Interviewer: The target is a C-type lysozyme inhibitor domain-containing protein from Betaproteobacteria, with this sequence: MKKTVLSLLAFALAACASVPEGMQKETPMNRVHYRCASGEQIEVRYFPLQGVAVLVREGRTLELQQQVSASGFWYSNGPTSLRGKGQQLTLEIGRMVPIQCEASDD

The starting antibody Fv is: VH: QVKLVESGGGVVQPGRSLRLSCEASGFTFRFFAMHWVRQAPGKGLEWVAVIWDGSSNKYYADSVKGRFTISRDNSKNTVFMQMDSLRAEDTAVYYCHRLYLGPTEVEDYWGQGTLVTVSS VL: DIQMTQSPSTLSASVGDRVTITCRASQFIDNYLAWYQQKPGKAPKLLIYKASNLQSGVPSRFSGSGSETHFTLTISSLQPDDVATYYCQEYYDDKNTFGQGTKVEIK

Modelled complex:
Amino acid sequence: MKKTVLSLLAFALAACASVPEGMQKETPMNRVHYRCASGEQIEVRYFPLQGVAVLVREGRTLELQQQVSASGFWYSNGPTSLRGKGQQLTLEIGRMVPIQCEASDD
Amino acid sequence: QVKLVESGGGVVQPGRSLRLSCEASGFTFRFFAMHWVRQAPGKGLEWVAVIWDGSSNKYYADSVKGRFTISRDNSKNTVFMQMDSLRAEDTAVYYCHRLYLGPTEVEDYWGQGTLVTVSS
Amino acid sequence: DIQMTQSPSTLSASVGDRVTITCRASQFIDNYLAWYQQKPGKAPKLLIYKASNLQSGVPSRFSGSGSETHFTLTISSLQPDDVATYYCQEYYDDKNTFGQGTKVEIK
């Protein structure tokens, strides 16, 4: 897949959409629900082929780009990061205390 | 299909250098850390090195630190290992390896290995 | 650095036997432990990740347990296809240290 397609995906999702319309049929999307230590529940939509995660919080979406890490995963846009290994997720927002979350079957 | 192919092994005398390559295909190479793992004849697996994204995210086993340098070229989907000051104990099959524990998937990929023999 | 110690080094058992291999970490690694199977002339194959999760395509006779520093791999009923060397590996920090291996044979 060319760099141009990844750029279009990023720009197309910036406003409201989680995935460009033309890519949804060819693009696996994995939805995970998390329960966080703060009491909050969040949803993340992972697009492994595009290296994108969409954080869904309080009806709003935030697109995060995959970063390289050792054996776990890391998605970030700078101020906001999702890090984890498997079912465990740490949500980092700015300088706030990191929020620990775990995948739920719900 | 994911494929990792190592090359650059051979027979060399102690003190000499070799450069190993591992060419990757079937996944988006730039998103993943890459490892080298070696296995001496008749011995167990020994982790050697990892590279994340560049110069500051490289880590080495103590046995090779200062002698081996891991690097990558994302435009060629290739990870390298420059091996300097080779010793007899560096004789091994060298594997390129990727373990990834993603949020919904676990992926484990190995190459077939390339043999390095260091003998006088 | 983390050291991984496996026991036994060699294990000989009959078809149908229950086989247990242990792995001990020199320090806390939570459940970030993998088990690999390696047959002669082949690259290793992942069996178990996060101490107890079975990798896709691995027979259900394989299971893993343990946490923190003490871990086990169990083969509930040894089959001829299970003749191999087994390795544990930690992936807790930047390094991915392997145990020294356990060779499993059929008597």

Where does it sit?

Designer: Over two target loops, Gln67 to Gly72 and Lys85 to Gln87, neighbouring strands carrying Asn30, Tyr46 and Phe73, and a short helix ending at Gln50. Antibody residues carry H: or L: for heavy or light, numbered sequentially along each chain; unprefixed residues are the target's. Every structure and binding change here is computed, and none is measured.

Interviewer: H:Ala33 in CDR-H1 rests against Ala70. Changing H:Ala33 to Leu would impair predicted recognition. True?

Designer: True. Leucine also reaches Ser69, and H:Gly102 gains a backbone hydrogen bond to Gly86, but L:Tyr32 and L:Tyr91 lose theirs to Gln88 and Lys85. The extra bulk probably shifts the fit. The starting design remains the parent, the best so far, on which each variant is built.

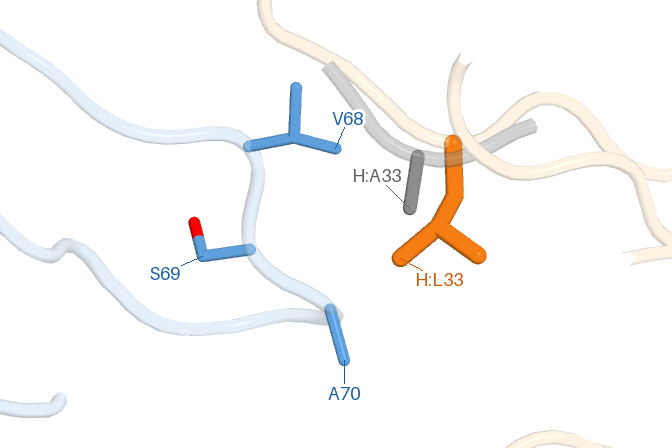
H:Ala33 to Leu beside Val68, Ser69 and Ala70, with the old side chain gray, the new one orange and target residues blue. Only one of the repeated predictions is pictured each time, with dashes for its possible hydrogen bonds; the discussion ignores those that don't recur across predictions.

Interviewer: H:Trp52 in CDR-H2 lies against Ser69 and Ala70. Is H:Trp52 to Phe a predicted gain, loss or neutral?

Designer: A gain. Phenylalanine keeps those contacts and adds Val68, while L:Tyr91 meets Ser71. The smaller ring may let this loop settle closer. This becomes the parent.

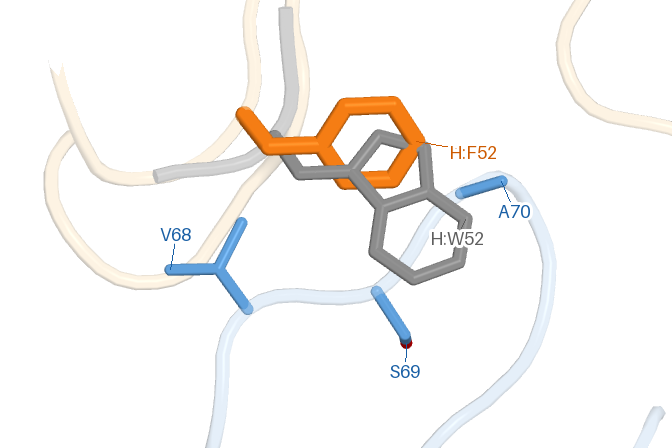
H:Trp52 to Phe beside Val68, Ser69 and Ala70.

Interviewer: H:Gly102 in CDR-H3 only grazes Phe73 and Gly86. Does H:Gly102 to Met weaken or strengthen the modelled grip?

Designer: It weakens it greatly, leaving no reliable pose. There may be no room for methionine, or the loop may need glycine's backbone freedom.

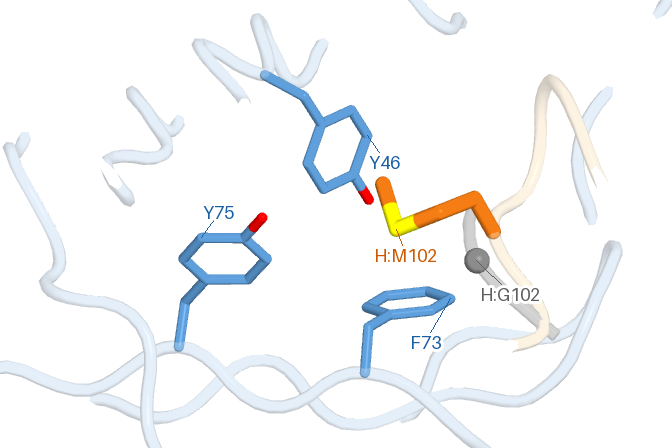
H:Gly102 to Met near Tyr46, Phe73 and Tyr75.

Interviewer: H:Phe31 covers Gln50, Gly51 and Gln66, and H:Tyr100 covers Gly72 and Phe73. What happens to predicted affinity with H:Phe31 to Asn plus H:Tyr100 to Asn?

Designer: It falls sharply, and the antibody cannot be placed with confidence. Small amides probably cannot replace broad rings lying over exposed glycines, though this variant cannot separate the two edits.

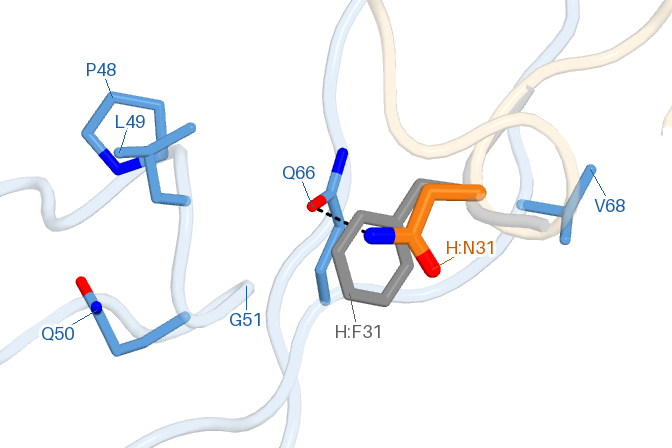
H:Phe31 to Asn near Pro48, Leu49, Gln50, Gly51, Gln66 and Val68.

Interviewer: H:Leu101 touches Lys85, and its backbone hydrogen-bonds to those of Ser71 and Gly86. Would H:Leu101 to Tyr impair modelled recognition?

Designer: It would. The backbone bonds survive, tyrosine touches both Ser71 and Lys85, and L:Asp94 meets Ala70, but L:Tyr91 loses Ser71. The ring may crowd the space between the target loops. The parent keeps leucine.

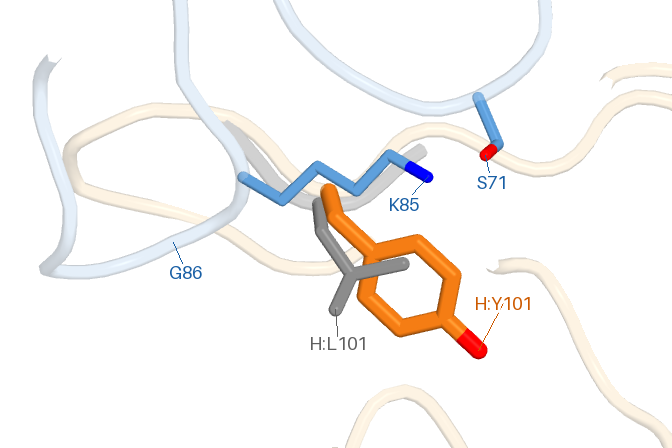
H:Leu101 to Tyr beside Ser71, Lys85 and Gly86.

Interviewer: H:Asp53 in CDR-H2 sits against Val68. How would you label H:Asp53 to Tyr?

Designer: A large predicted loss, with no dependable pose. A big ring may not fit there, or aspartate may have a role beyond that contact.

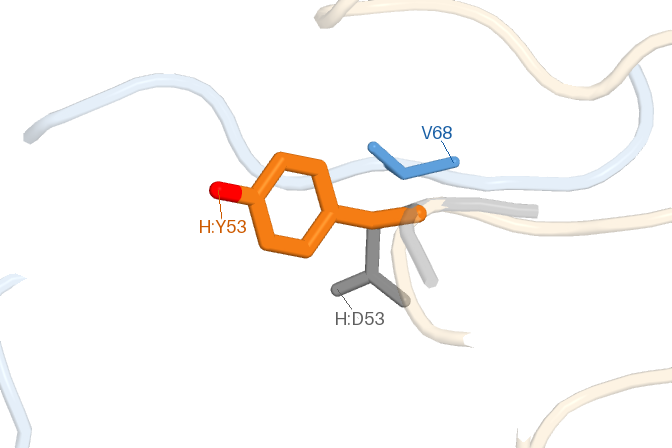
H:Asp53 to Tyr beside Val68.

Interviewer: Does H:Asp53 to Met, a flexible side chain beside the same Val68, tighten or loosen the grip?

Designer: The computed grip loosens drastically, again without a trustworthy pose. Flexibility is no remedy, so ring bulk alone seems an insufficient explanation.

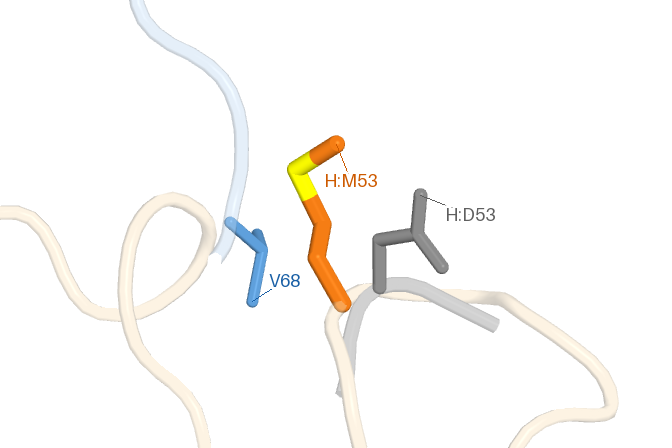
H:Asp53 to Met beside Val68.

Interviewer: L:Tyr92 in CDR-L3 just brushes Lys85. What does L:Tyr92 to His do to affinity?

Designer: Predicted affinity rises. The residue now makes a backbone hydrogen bond to Lys85. Since its main chain is involved, the smaller ring probably helps by letting the loop adjust. The edit joins H:Phe52 in the parent.

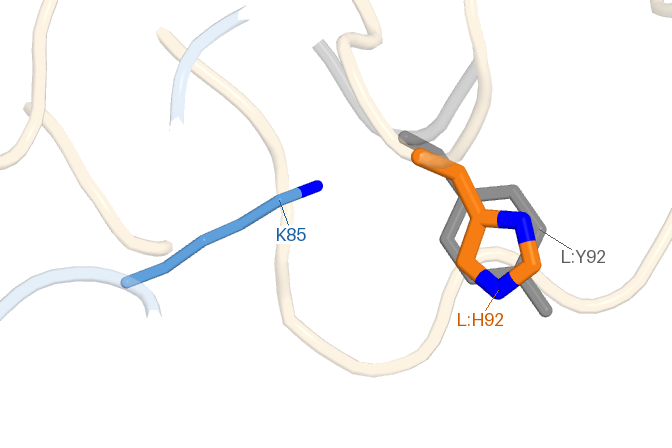
L:Tyr92 to His beside Lys85.

Interviewer: H:Tyr100 lies on Gly72 and Phe73. Changing H:Tyr100 to Leu would impair recognition. True?

Designer: True, and severely so in the prediction. Leucine only skims Ser71 and Gly72. H:Ala33 and L:Tyr32 gain hydrogen bonds to Ser69 and Gln88, but L:Lys50 loses its bonds to Lys85 and Gln88. Hydrophobicity alone seems insufficient; tyrosine's reach and flat face probably matter.

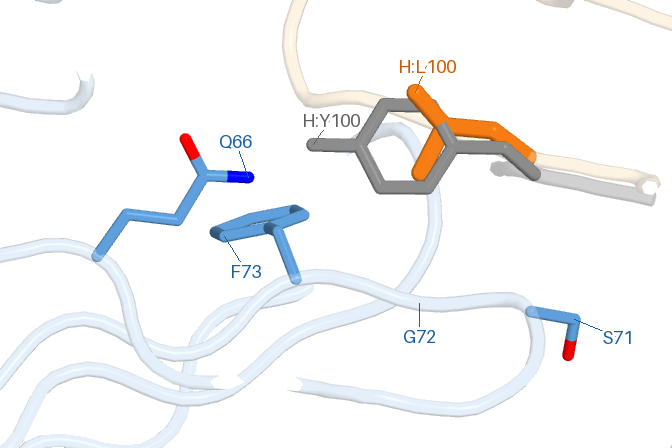
H:Tyr100 to Leu near Gln66, Ser71, Gly72 and Phe73.

Interviewer: Back to H:Asp53, against Val68. Gain, loss or neutral for H:Asp53 to Val?

Designer: A heavy predicted loss, with no credible placement. Large, flexible and compact replacements all fare badly, which the Val68 contact does not explain. Aspartate's polar group may help shape CDR-H2.

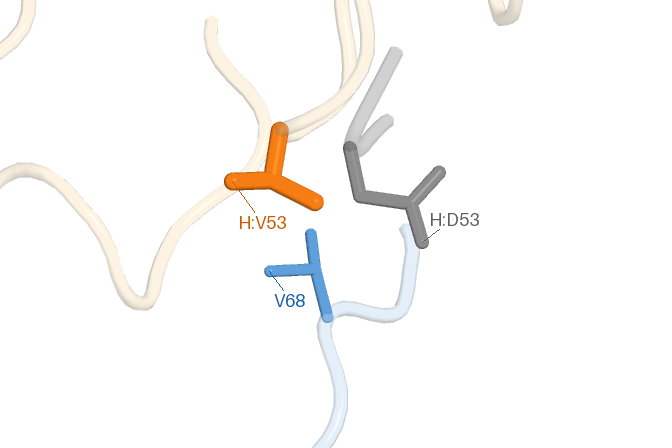
H:Asp53 to Val beside Val68.

Interviewer: H:Pro103 nestles against Tyr46 and Phe73. Does H:Pro103 to Leu weaken or strengthen the hold?

Designer: The modelled hold is far weaker, and the pose becomes uncertain. Proline fits well against aromatic rings and restricts the backbone; leucine probably sacrifices both advantages.

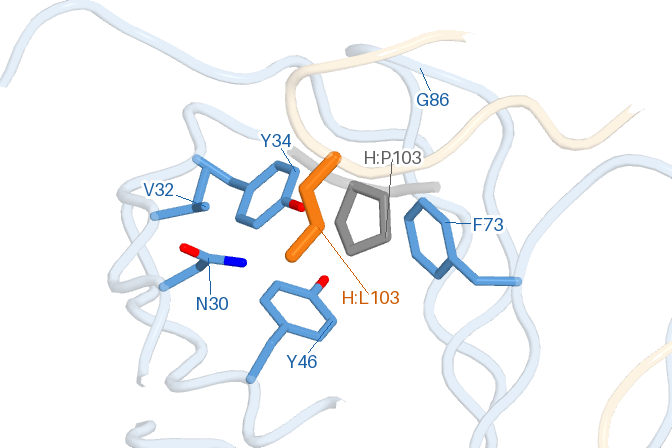
H:Pro103 to Leu near Asn30, Val32, Tyr34, Tyr46, Phe73 and Gly86.

Interviewer: H:Phe52 contacts Val68, Ser69 and Ala70, while L:Asn96 in CDR-L3 has no consistent target partner. What happens to affinity with H:Phe52 to Leu plus L:Asn96 to Phe?

Designer: It is predicted to rise. Leucine keeps the same partners, and L:Phe96 reaches Ser71. H:Ala33 now rests on Ala70, and H:His35 hydrogen-bonds to the Ala70 backbone. The loop seems more snugly enclosed, though neither edit can be credited alone. Both enter the parent.

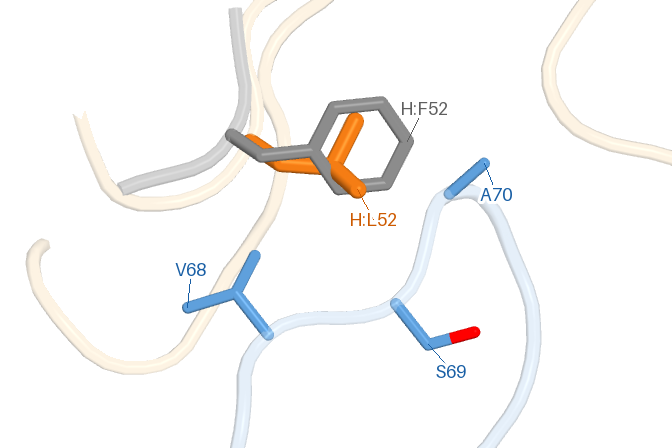
H:Phe52 to Leu beside Val68, Ser69 and Ala70.

Interviewer: L:Lys50 in CDR-L2 hydrogen-bonds to Gln88 and the Lys85 backbone. Is it true that L:Lys50 to Arg would impair recognition?

Designer: No, predicted recognition stays about level. Arginine gives up those bonds but leans on Gln88 and forms a salt bridge with Glu102, while L:Tyr32 bonds to Gln88. The exchanges seem to cancel, and the parent keeps lysine.

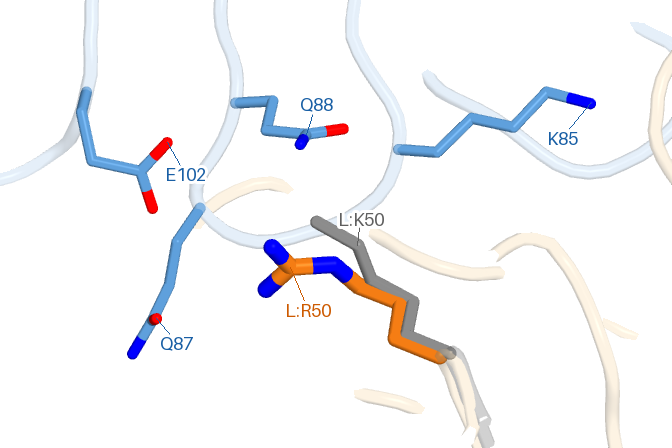
L:Lys50 to Arg near Lys85, Gln87, Gln88 and Glu102.

Interviewer: H:Leu52 lies along Val68, Ser69 and Ala70. Which label fits H:Leu52 to Asp?

Designer: A major predicted loss, with no convincing pose. Tryptophan, phenylalanine and leucine all offer this loop a nonpolar surface, whereas aspartate probably pays heavily for shedding water there.

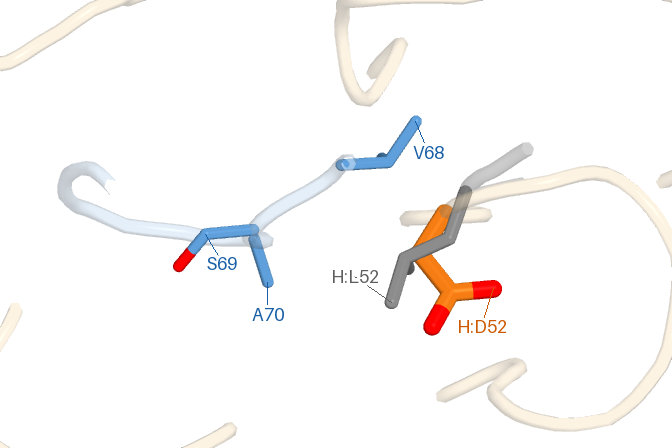
H:Leu52 to Asp beside Val68, Ser69 and Ala70.

Interviewer: H:Thr104 touches Asn30 and hydrogen-bonds to it. Does H:Thr104 to Asn weaken or strengthen the grip?

Designer: Neither; the computed grip is essentially unchanged. Asparagine keeps the contact without the hydrogen bond, suggesting that bond contributes little. Threonine stays.

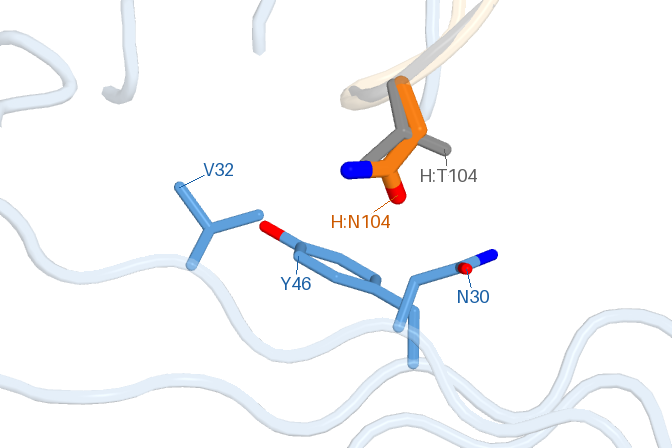
H:Thr104 to Asn near Asn30, Val32 and Tyr46.

Interviewer: Which design is best overall?

Designer: The one carrying H:Trp52 to Leu, reached through phenylalanine, with L:Tyr92 to His and L:Asn96 to Phe. It is predicted to bind far better than the start, with a confidently modelled interface: VH: QVKLVESGGGVVQPGRSLRLSCEASGFTFRFFAMHWVRQAPGKGLEWVAVILDGSSNKYYADSVKGRFTISRDNSKNTVFMQMDSLRAEDTAVYYCHRLYLGPTEVEDYWGQGTLVTVSS VL: DIQMTQSPSTLSASVGDRVTITCRASQFIDNYLAWYQQKPGKAPKLLIYKASNLQSGVPSRFSGSGSETHFTLTISSLQPDDVATYYCQEYHDDKFTFGQGTKVEIK

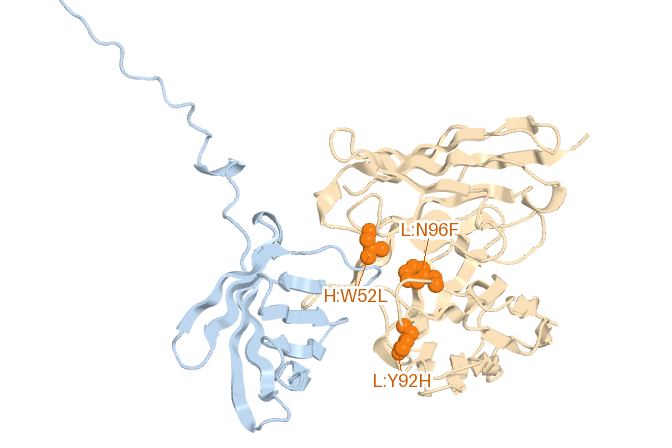
The final complex, with the target pale blue, the binder pale orange and side chains that differ from the start as orange spheres.

Interviewer: What does this target want from a binder?

Designer: The predictions favor a close fit around its two loops. Along Val68 to Ser71, that means small H:Ala33, a medium-sized hydrophobic residue at H:52, accompanied in the best design by L:Phe96, and H:His35 bonding to the backbone. Around Lys85, they favor backbone hydrogen bonds from L:Tyr91 and L:His92, with lysine or arginine at L:50.

In CDR-H3, they favor aromatic H:Tyr100 over Gly72 and Phe73, H:Leu101 bridging the loops through its backbone, H:Gly102, and H:Pro103 against the target's rings. H:104 accepts threonine or asparagine. H:Phe31 is prudent to keep, although it is never edited alone.

They disfavor added bulk at H:33, H:101 and H:102, leucine at H:100 or H:103, an acid at H:52, and hydrophobic replacements for H:Asp53, even with a target valine beside it.